The target was a bacterial DUF3892 domain-containing protein.

Target sequence: MVSEVGGVFMRYITQIHLEGGALHEHIARLRWKEGNVVGEASCEELVHWVKSGGDARVETRPTDVRIEVIDARPPYLRTKANGVLTDNLLELPRF

Starting nanobody (VHH), numbered sequentially along the chain: QVQLVESGGGMVQPGGSLRLSCAASGFTFSDDIMSWVRRAPGKGPEWVSVILPKGRTTSYADSVEGRFTISRDNAKNTLYLQMNSLKPEDTALYYCARHYETEEGPKKYWGQGTQVTVSS

The two are predicted to dock like this:
């Protein structure tokens, strides 16, 4: 689905599922929305999608924060704002 | 240098309560995710609870949820764990842990721990 704002597909992460702990590396699955479409993906699938140029965000004020891949072993996801890693994914509702 | 000093452990009967404290120094406490981890005799480490830097978002292992409460006082550089309705299976060495990022990925620093013994 093409975004009305800029012609860029953007997935907004809305919920996270944690396994084995409660740190960023323990996010195992994520739920997202893209316009009226909702989905659920494993962390590995979303990492691959973001590495392929996908635009994933957490909705916040005044502007959304972008999700980046942290190149650890295994890779995981984290938000980043103004050059600084942030904790917005861990603040999301759990499922 | 970085220090985490746990205190407040001791012996308590089942159903009792304890409040653990962790005094932090040598880093910007208010920037870091903090946690409690425990190690029972003969077992590996088990995460207990996590608290985000601002203190608003907390998470608990299923085994302690509803009985334990994590909190932090960023002005005093202190992490707390209120433990209620203690059970013999809560017997363990409890560690305060700091979580931070390095070029090699996420790292933990933890102190020497404080012993909690729940006698049945």
């Amino acid at each position: 689905m093409v975004s009305e704002v800029g012609g860029v597909f953007m997935r907004y992460i809305t919920q996270i599922h944690l396994e084995g702990g409660a740190l960023h590396e323990h996010i195992a699955r994520l739920r997202w929305k893209e316009g009226n479409v909702v989905g659920e993906a494993s962390c590995e699938e979303l990492v691959h999608w973001v590495k392929s140029g996908g635009d994933a965000r957490v909705e916040t004020r005044p502007t959304d924060v972008r999700i980046e891949v942290i190149d650890a072993r295994p890779p995981y996801l984290r938000t980043k704002a103004n050059g600084v890693l942030t904790d917005n994914l861990l603040e999301l509702p759990r499922f | 240098q970085v220090q985490l000093v746990e205190s407040g452990g001791g012996m308590v009967q089942p159903g009792g309560s304890l409040r653990l404290s962790c005094a932090a120094s040598g880093f910007t406490f208010s920037d870091d995710i903090m946690s409690w981890v425990r190690r029972a005799p003969g077992k590996g480490p088990e995460w207990v609870s996590v608290i985000l830097p601002k203190g608003r978002t907390t998470s608990y292992a299923d085994s302690v949820e509803g009985r334990f409460t994590i909190s932090r006082d960023n002005a005093k550089n202190t992490l707390y764990l209120q433990m209620n309705s203690l059970k013999p299976e809560d017997t363990a060495l409890y560690y305060c842990a700091r979580h931070y990022e390095t070029e090699e990925g996420p790292k933990k620093y933890w102190g020497q721990g404080t012993q909690v013994t729940v006698s049945s």

All structures and binding outcomes here were computed, and none came from an experiment.

## Candidate 1

P53->Y/P106->S replaced two binder prolines: P53 in CDR2 grazed target D87, and P106 in CDR3 rested against target E25 and Y76. The pair was predicted to be severely damaging, leaving the starting design as the incumbent. No reliable binding pose emerged. Losing the prolines may have loosened the loops, but neither swap was isolated.

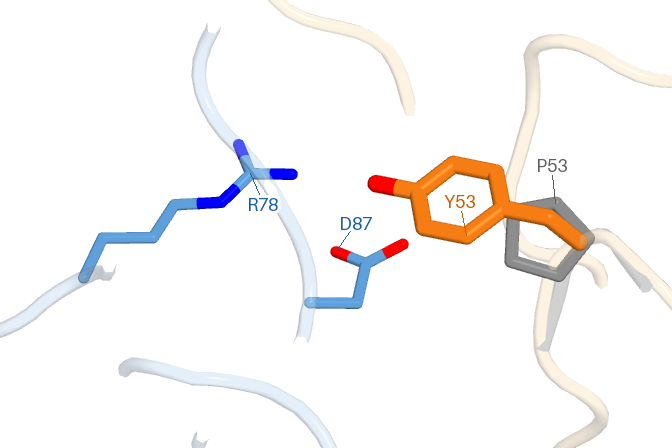
P53->Y overlaid on the incumbent's pose, with the old side chain gray, the new one orange, and target R78 and D87 blue. Here and below, any dashes link polar atoms that lie close in one sampled model; the discussion ignores those that don't recur across predictions.

## Candidate 2

L52->Q/H99->A altered a CDR2 leucine lying against target L90 and E91 and a CDR3 histidine touching target L23. Together the swaps were predicted to be highly damaging. The nanobody could not be placed with confidence, plausibly because two packing contacts were disturbed at once.

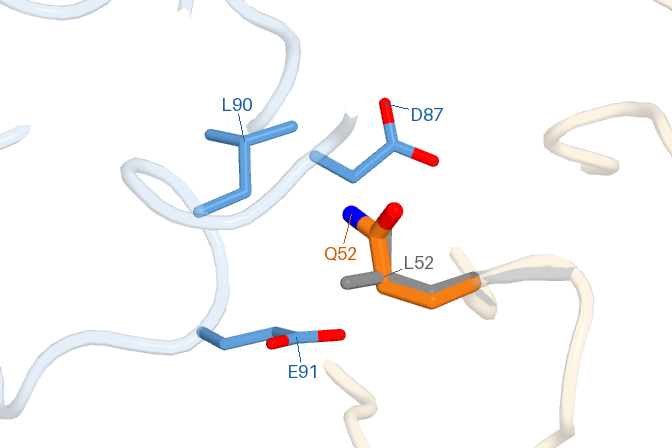
L52->Q overlaid on the incumbent's pose, beside target D87, L90 and E91.

## Candidate 3

P53->Q changed only the CDR2 proline that grazed target D87. It was predicted to be damaging. Q53 formed a hydrogen bond to D87, and binder framework residue W47 gained one to the backbone of target G20. These gains did not explain the decline; proline's rigidity may have been worth more than the added bonds.

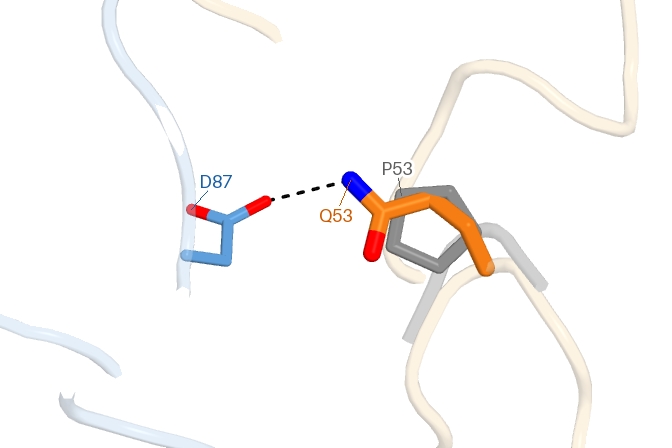
P53->Q beside target D87.

## Candidate 4

L52->Q alone put a polar amide where the binder's leucine met target L90 and E91. This was predicted to be severely damaging. No dependable pose remained, suggesting that the site needed a nonpolar side chain. Because this swap sufficed for a large loss, the effect of H99->A in candidate 2 stayed unknown.

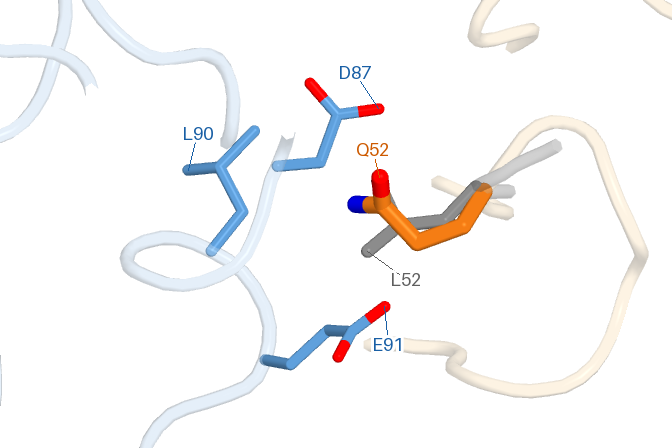
L52->Q with target D87, L90 and E91.

## Candidate 5

I33->N/E101->R spanned CDR1 and CDR3. I33 brushed target L23, H24, D87 and L90, while E101 had a hydrogen bond to target Y76, a salt bridge to R78 and contact with L85. The combination was predicted to be strongly damaging and yielded no credible complex. Repulsion between the new arginine and target R78 was one possible cause, although I33->N could also have contributed.

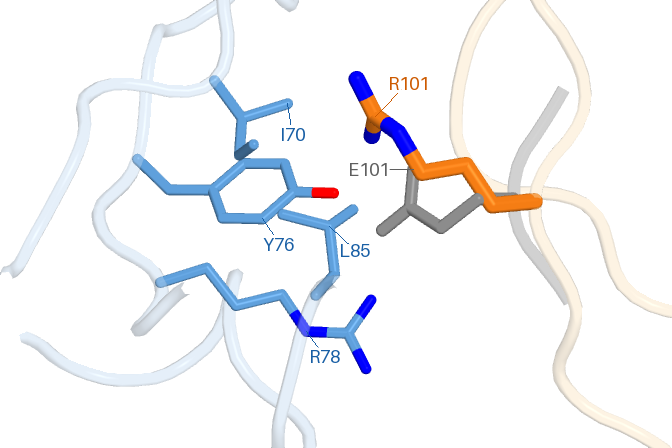
E101->R overlaid on the incumbent's pose, among target I70, Y76, R78 and L85.

## Candidate 6

S59->A removed the CDR2 hydroxyl that hydrogen-bonded to target R94. This small swap was predicted to be very damaging, and the binder's placement became uncertain. Since alanine differs from serine only by that hydroxyl, the bond probably helped anchor the interface.

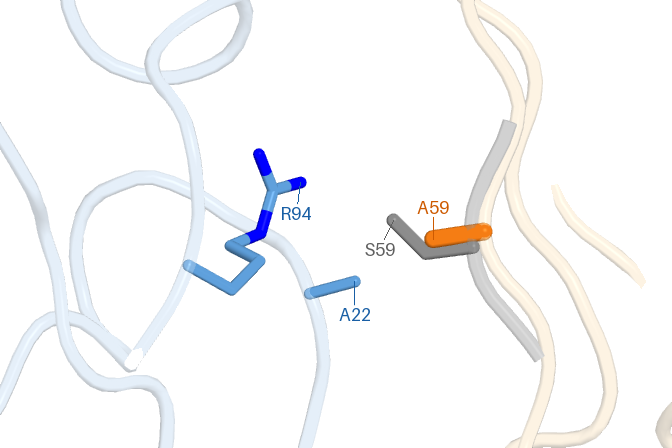
S59->A near target A22 and R94.

## Candidate 7

I33->R/L52->I placed a charge where CDR1 skimmed target L23, H24, D87 and L90, and moved the branch point of the side chain against target L90 and E91. The result was predicted to be severely damaging, with no convincing pose. Arginine may have suited its partly nonpolar surroundings poorly, or isoleucine may have lacked the necessary shape.

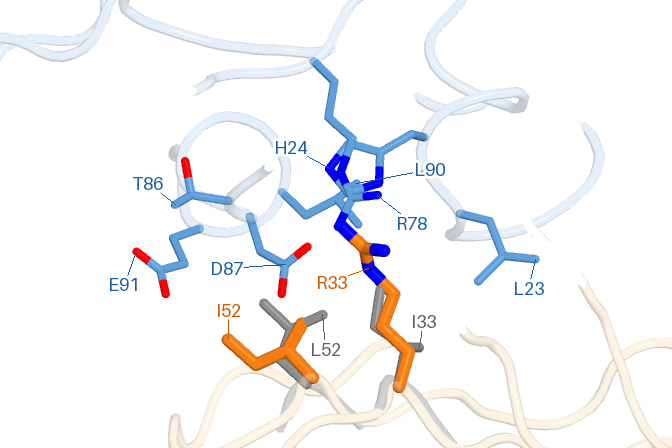
I33->R/L52->I overlaid on the incumbent's pose, with target L23, H24, R78, T86, D87, L90 and E91.

## Candidate 8

T102->G/K108->E changed two CDR3 residues that had no persistent contact with the target. The pair was predicted to be advantageous, and this candidate became the incumbent. G102 still had no steady partner, E108 lay near the similarly charged target E25, and binder I33 settled against target D87. Glycine may have let the loop adjust, or the more negative charge may have helped overall, but the two effects were not separated.

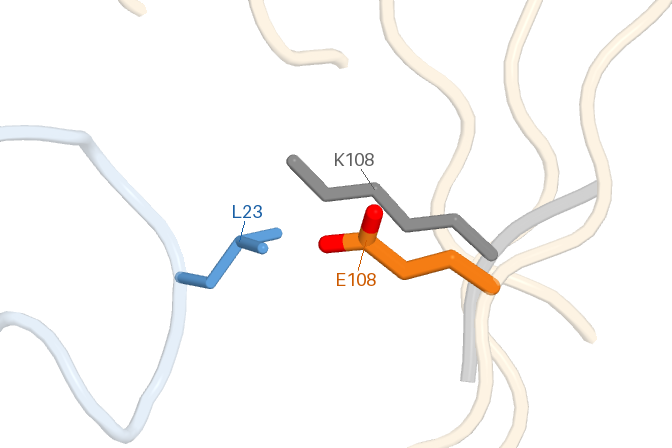
K108->E with target L23.

## Candidate 9

Y100->E replaced a CDR3 aromatic residue that lacked any steady target partner. The swap was predicted to be advantageous and was carried forward. E100 made no lasting contact either, but its neighbor E101 gave up its hydrogen bond to target Y76 and its contact with L85. It instead lay against target H24 and hydrogen-bonded to it, while nearing the like charge of target E25. The benefit therefore seemed indirect, perhaps arising from a shift in the loop.

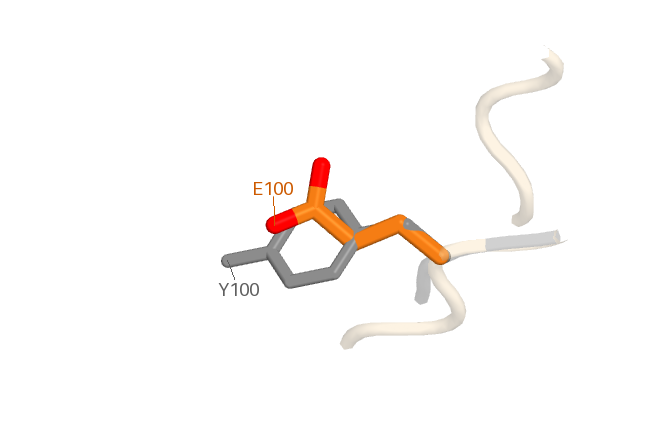
Y100->E, with no target residue close enough to be drawn.

## Candidate 10

S30->R/E101->M combined a CDR1 position lacking stable contacts with the CDR3 glutamate on target H24. That glutamate also sat near target E25 and D87 and shared a backbone hydrogen bond with R78. The swaps were predicted to be highly damaging. R30 found no partner, and binder P106 lost contact with target E25. M101 lay against target H24 and Y76 and kept the backbone bond, but lost the hydrogen bond to H24, a likely part of the cost.

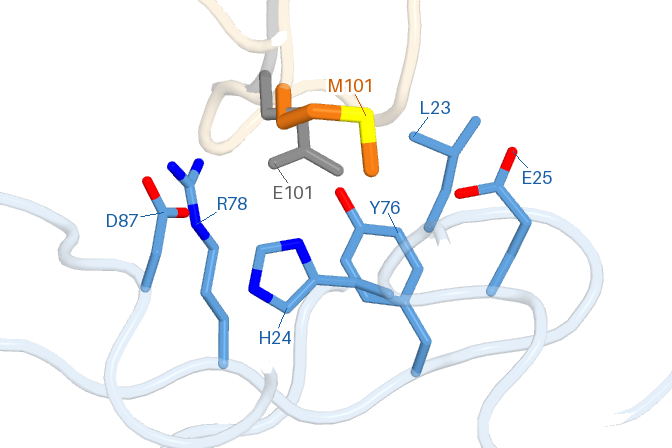
E101->M among target L23, H24, E25, Y76, R78 and D87.

## Candidate 11

E101->M alone removed the binder carboxylate that bonded to target H24. It was predicted to be damaging, though less so than the preceding pair. M101 made the same contacts as in that pair, suggesting that nonpolar packing and relief from nearby negative charges could not replace the polar interaction. The comparison also implied that S30->R had added harm in this setting.

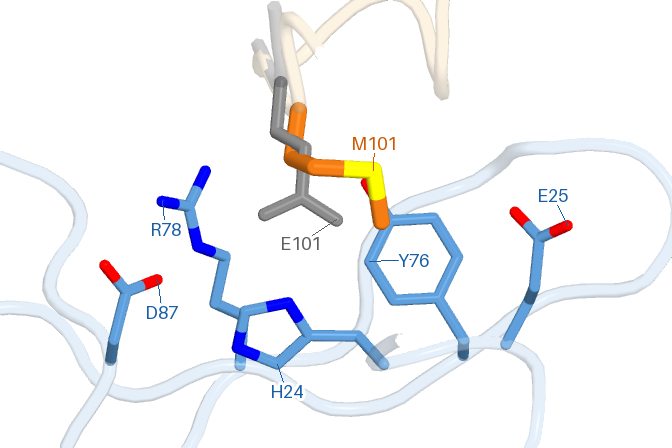
E101->M with target H24, E25, Y76, R78 and D87.

## Candidate 12

D31->N/P106->D neutralized a CDR1 residue with no regular target contact and replaced the CDR3 proline resting on target E25 and Y76. Predicted to be advantageous, both swaps entered the incumbent. N31 remained unengaged, and D106 sat near the like charge of target E25, which offered no obvious benefit. However, binder E103 gained a backbone-to-backbone hydrogen bond with target D71. A rearranged CDR3 may have explained the gain, though neither swap could be credited alone.

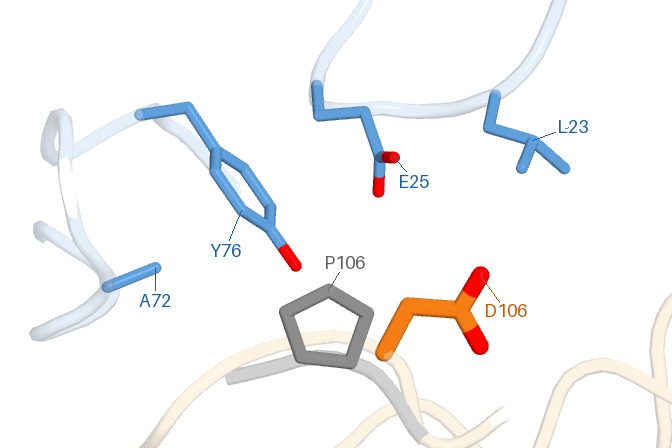
P106->D with target L23, E25, A72 and Y76.

## Candidate 13

L52->N/D106->F exchanged the binder's leucine on target L90 and E91 and its aspartate near target E25. This pairing was predicted to be severely damaging. No trustworthy pose was found. Asparagine probably shared glutamine's drawback at position 52, so little could be learned about F106.

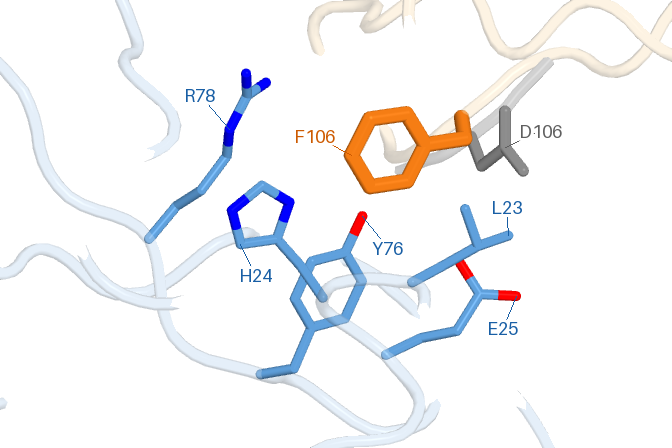
D106->F overlaid on the incumbent's pose, with target L23, H24, E25, Y76 and R78.

## Candidate 14

I33->F/E104->L altered two lightly engaged binder residues: I33 beside target L23, H24, D87 and L90, and E104 in CDR3 beside target I70, D71 and A72. The change was predicted to be very damaging and left the complex poorly defined. Phenylalanine may have crowded the interface, or leucine may have suited a polar loop position badly.

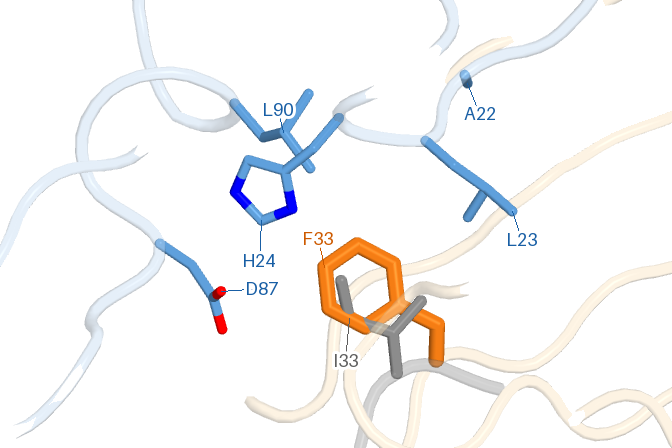
I33->F among target A22, L23, H24, D87 and L90.

## Candidate 15

L52->A/E104->D shortened two binder side chains, one against target L90 and E91 and the other skirting target I70, D71 and A72. The shortening was predicted to be strongly damaging. With no reliable pose to inspect, lost leucine packing was the likeliest explanation, although E104->D could not be cleared.

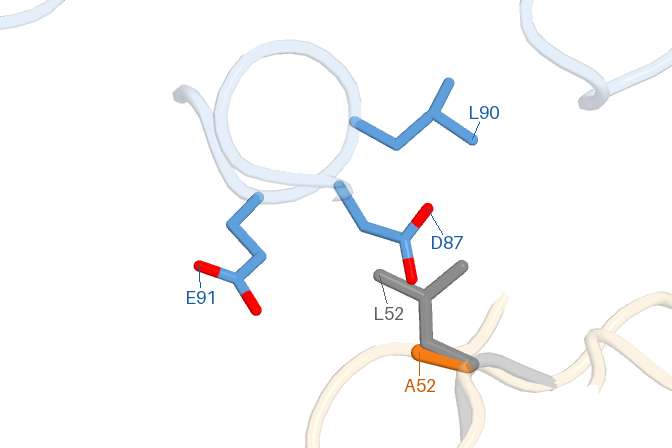
L52->A overlaid on the incumbent's pose, beside target D87, L90 and E91.

## Candidate 16

L52->Y introduced an aromatic ring where CDR2 met target L90 and E91. It was predicted to be severely damaging, and the binder had no assured placement. The site apparently depended on size and shape as well as nonpolar surface.

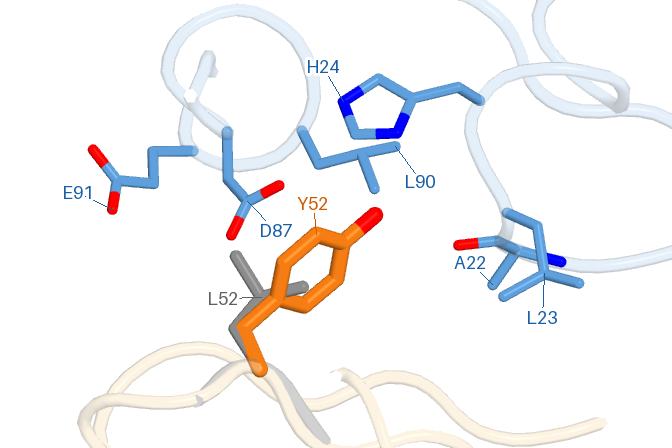
L52->Y with target A22, L23, H24, D87, L90 and E91.

## Final design

Candidate 12 was the best overall, carrying D31->N/Y100->E/T102->G/P106->D/K108->E. Together these swaps were predicted to be strongly advantageous over the start, and the interface was modelled with confidence.

Final sequence: QVQLVESGGGMVQPGGSLRLSCAASGFTFSNDIMSWVRRAPGKGPEWVSVILPKGRTTSYADSVEGRFTISRDNAKNTLYLQMNSLKPEDTALYYCARHEEGEEGDKEYWGQGTQVTVSS

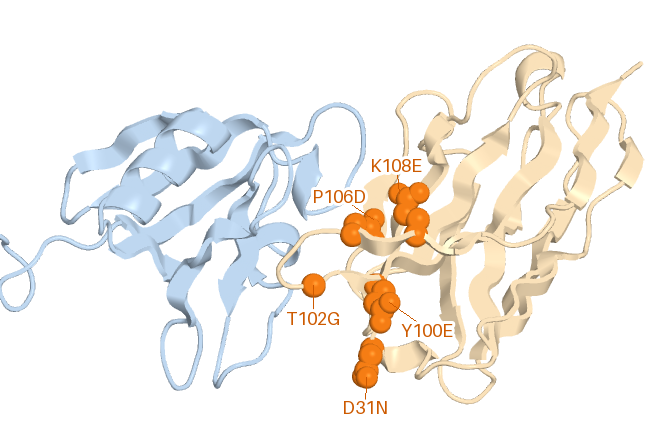
The final complex, with the target pale blue, the binder pale orange and side chains that differ from the start as orange spheres.

## What the predictions favored

The predictions favored keeping the binder's CDR2 intact, with leucine at 52 against target L90 and E91, proline at 53, and a serine hydroxyl at 59 for target R94. Binder W47, V50 and H99 covered the target loop from G20 to L23, although none was tested alone.

In CDR3, they favored glutamate at 101, which in the final model hydrogen-bonded to target H24 and formed a salt bridge with R78. Binder E103 added a salt bridge to target K80, contact with L85 and the backbone bond to D71. Every gain included a new acidic residue in CDR3, yet none of those residues made a clearly favorable contact, so any benefit from them was probably indirect.

The predictions argued against polar, smaller or aromatic replacements for L52, and against losing the S59 hydroxyl or the E101 carboxylate. Swaps at binder I33 and E104 also fared poorly, but were only tried in pairs.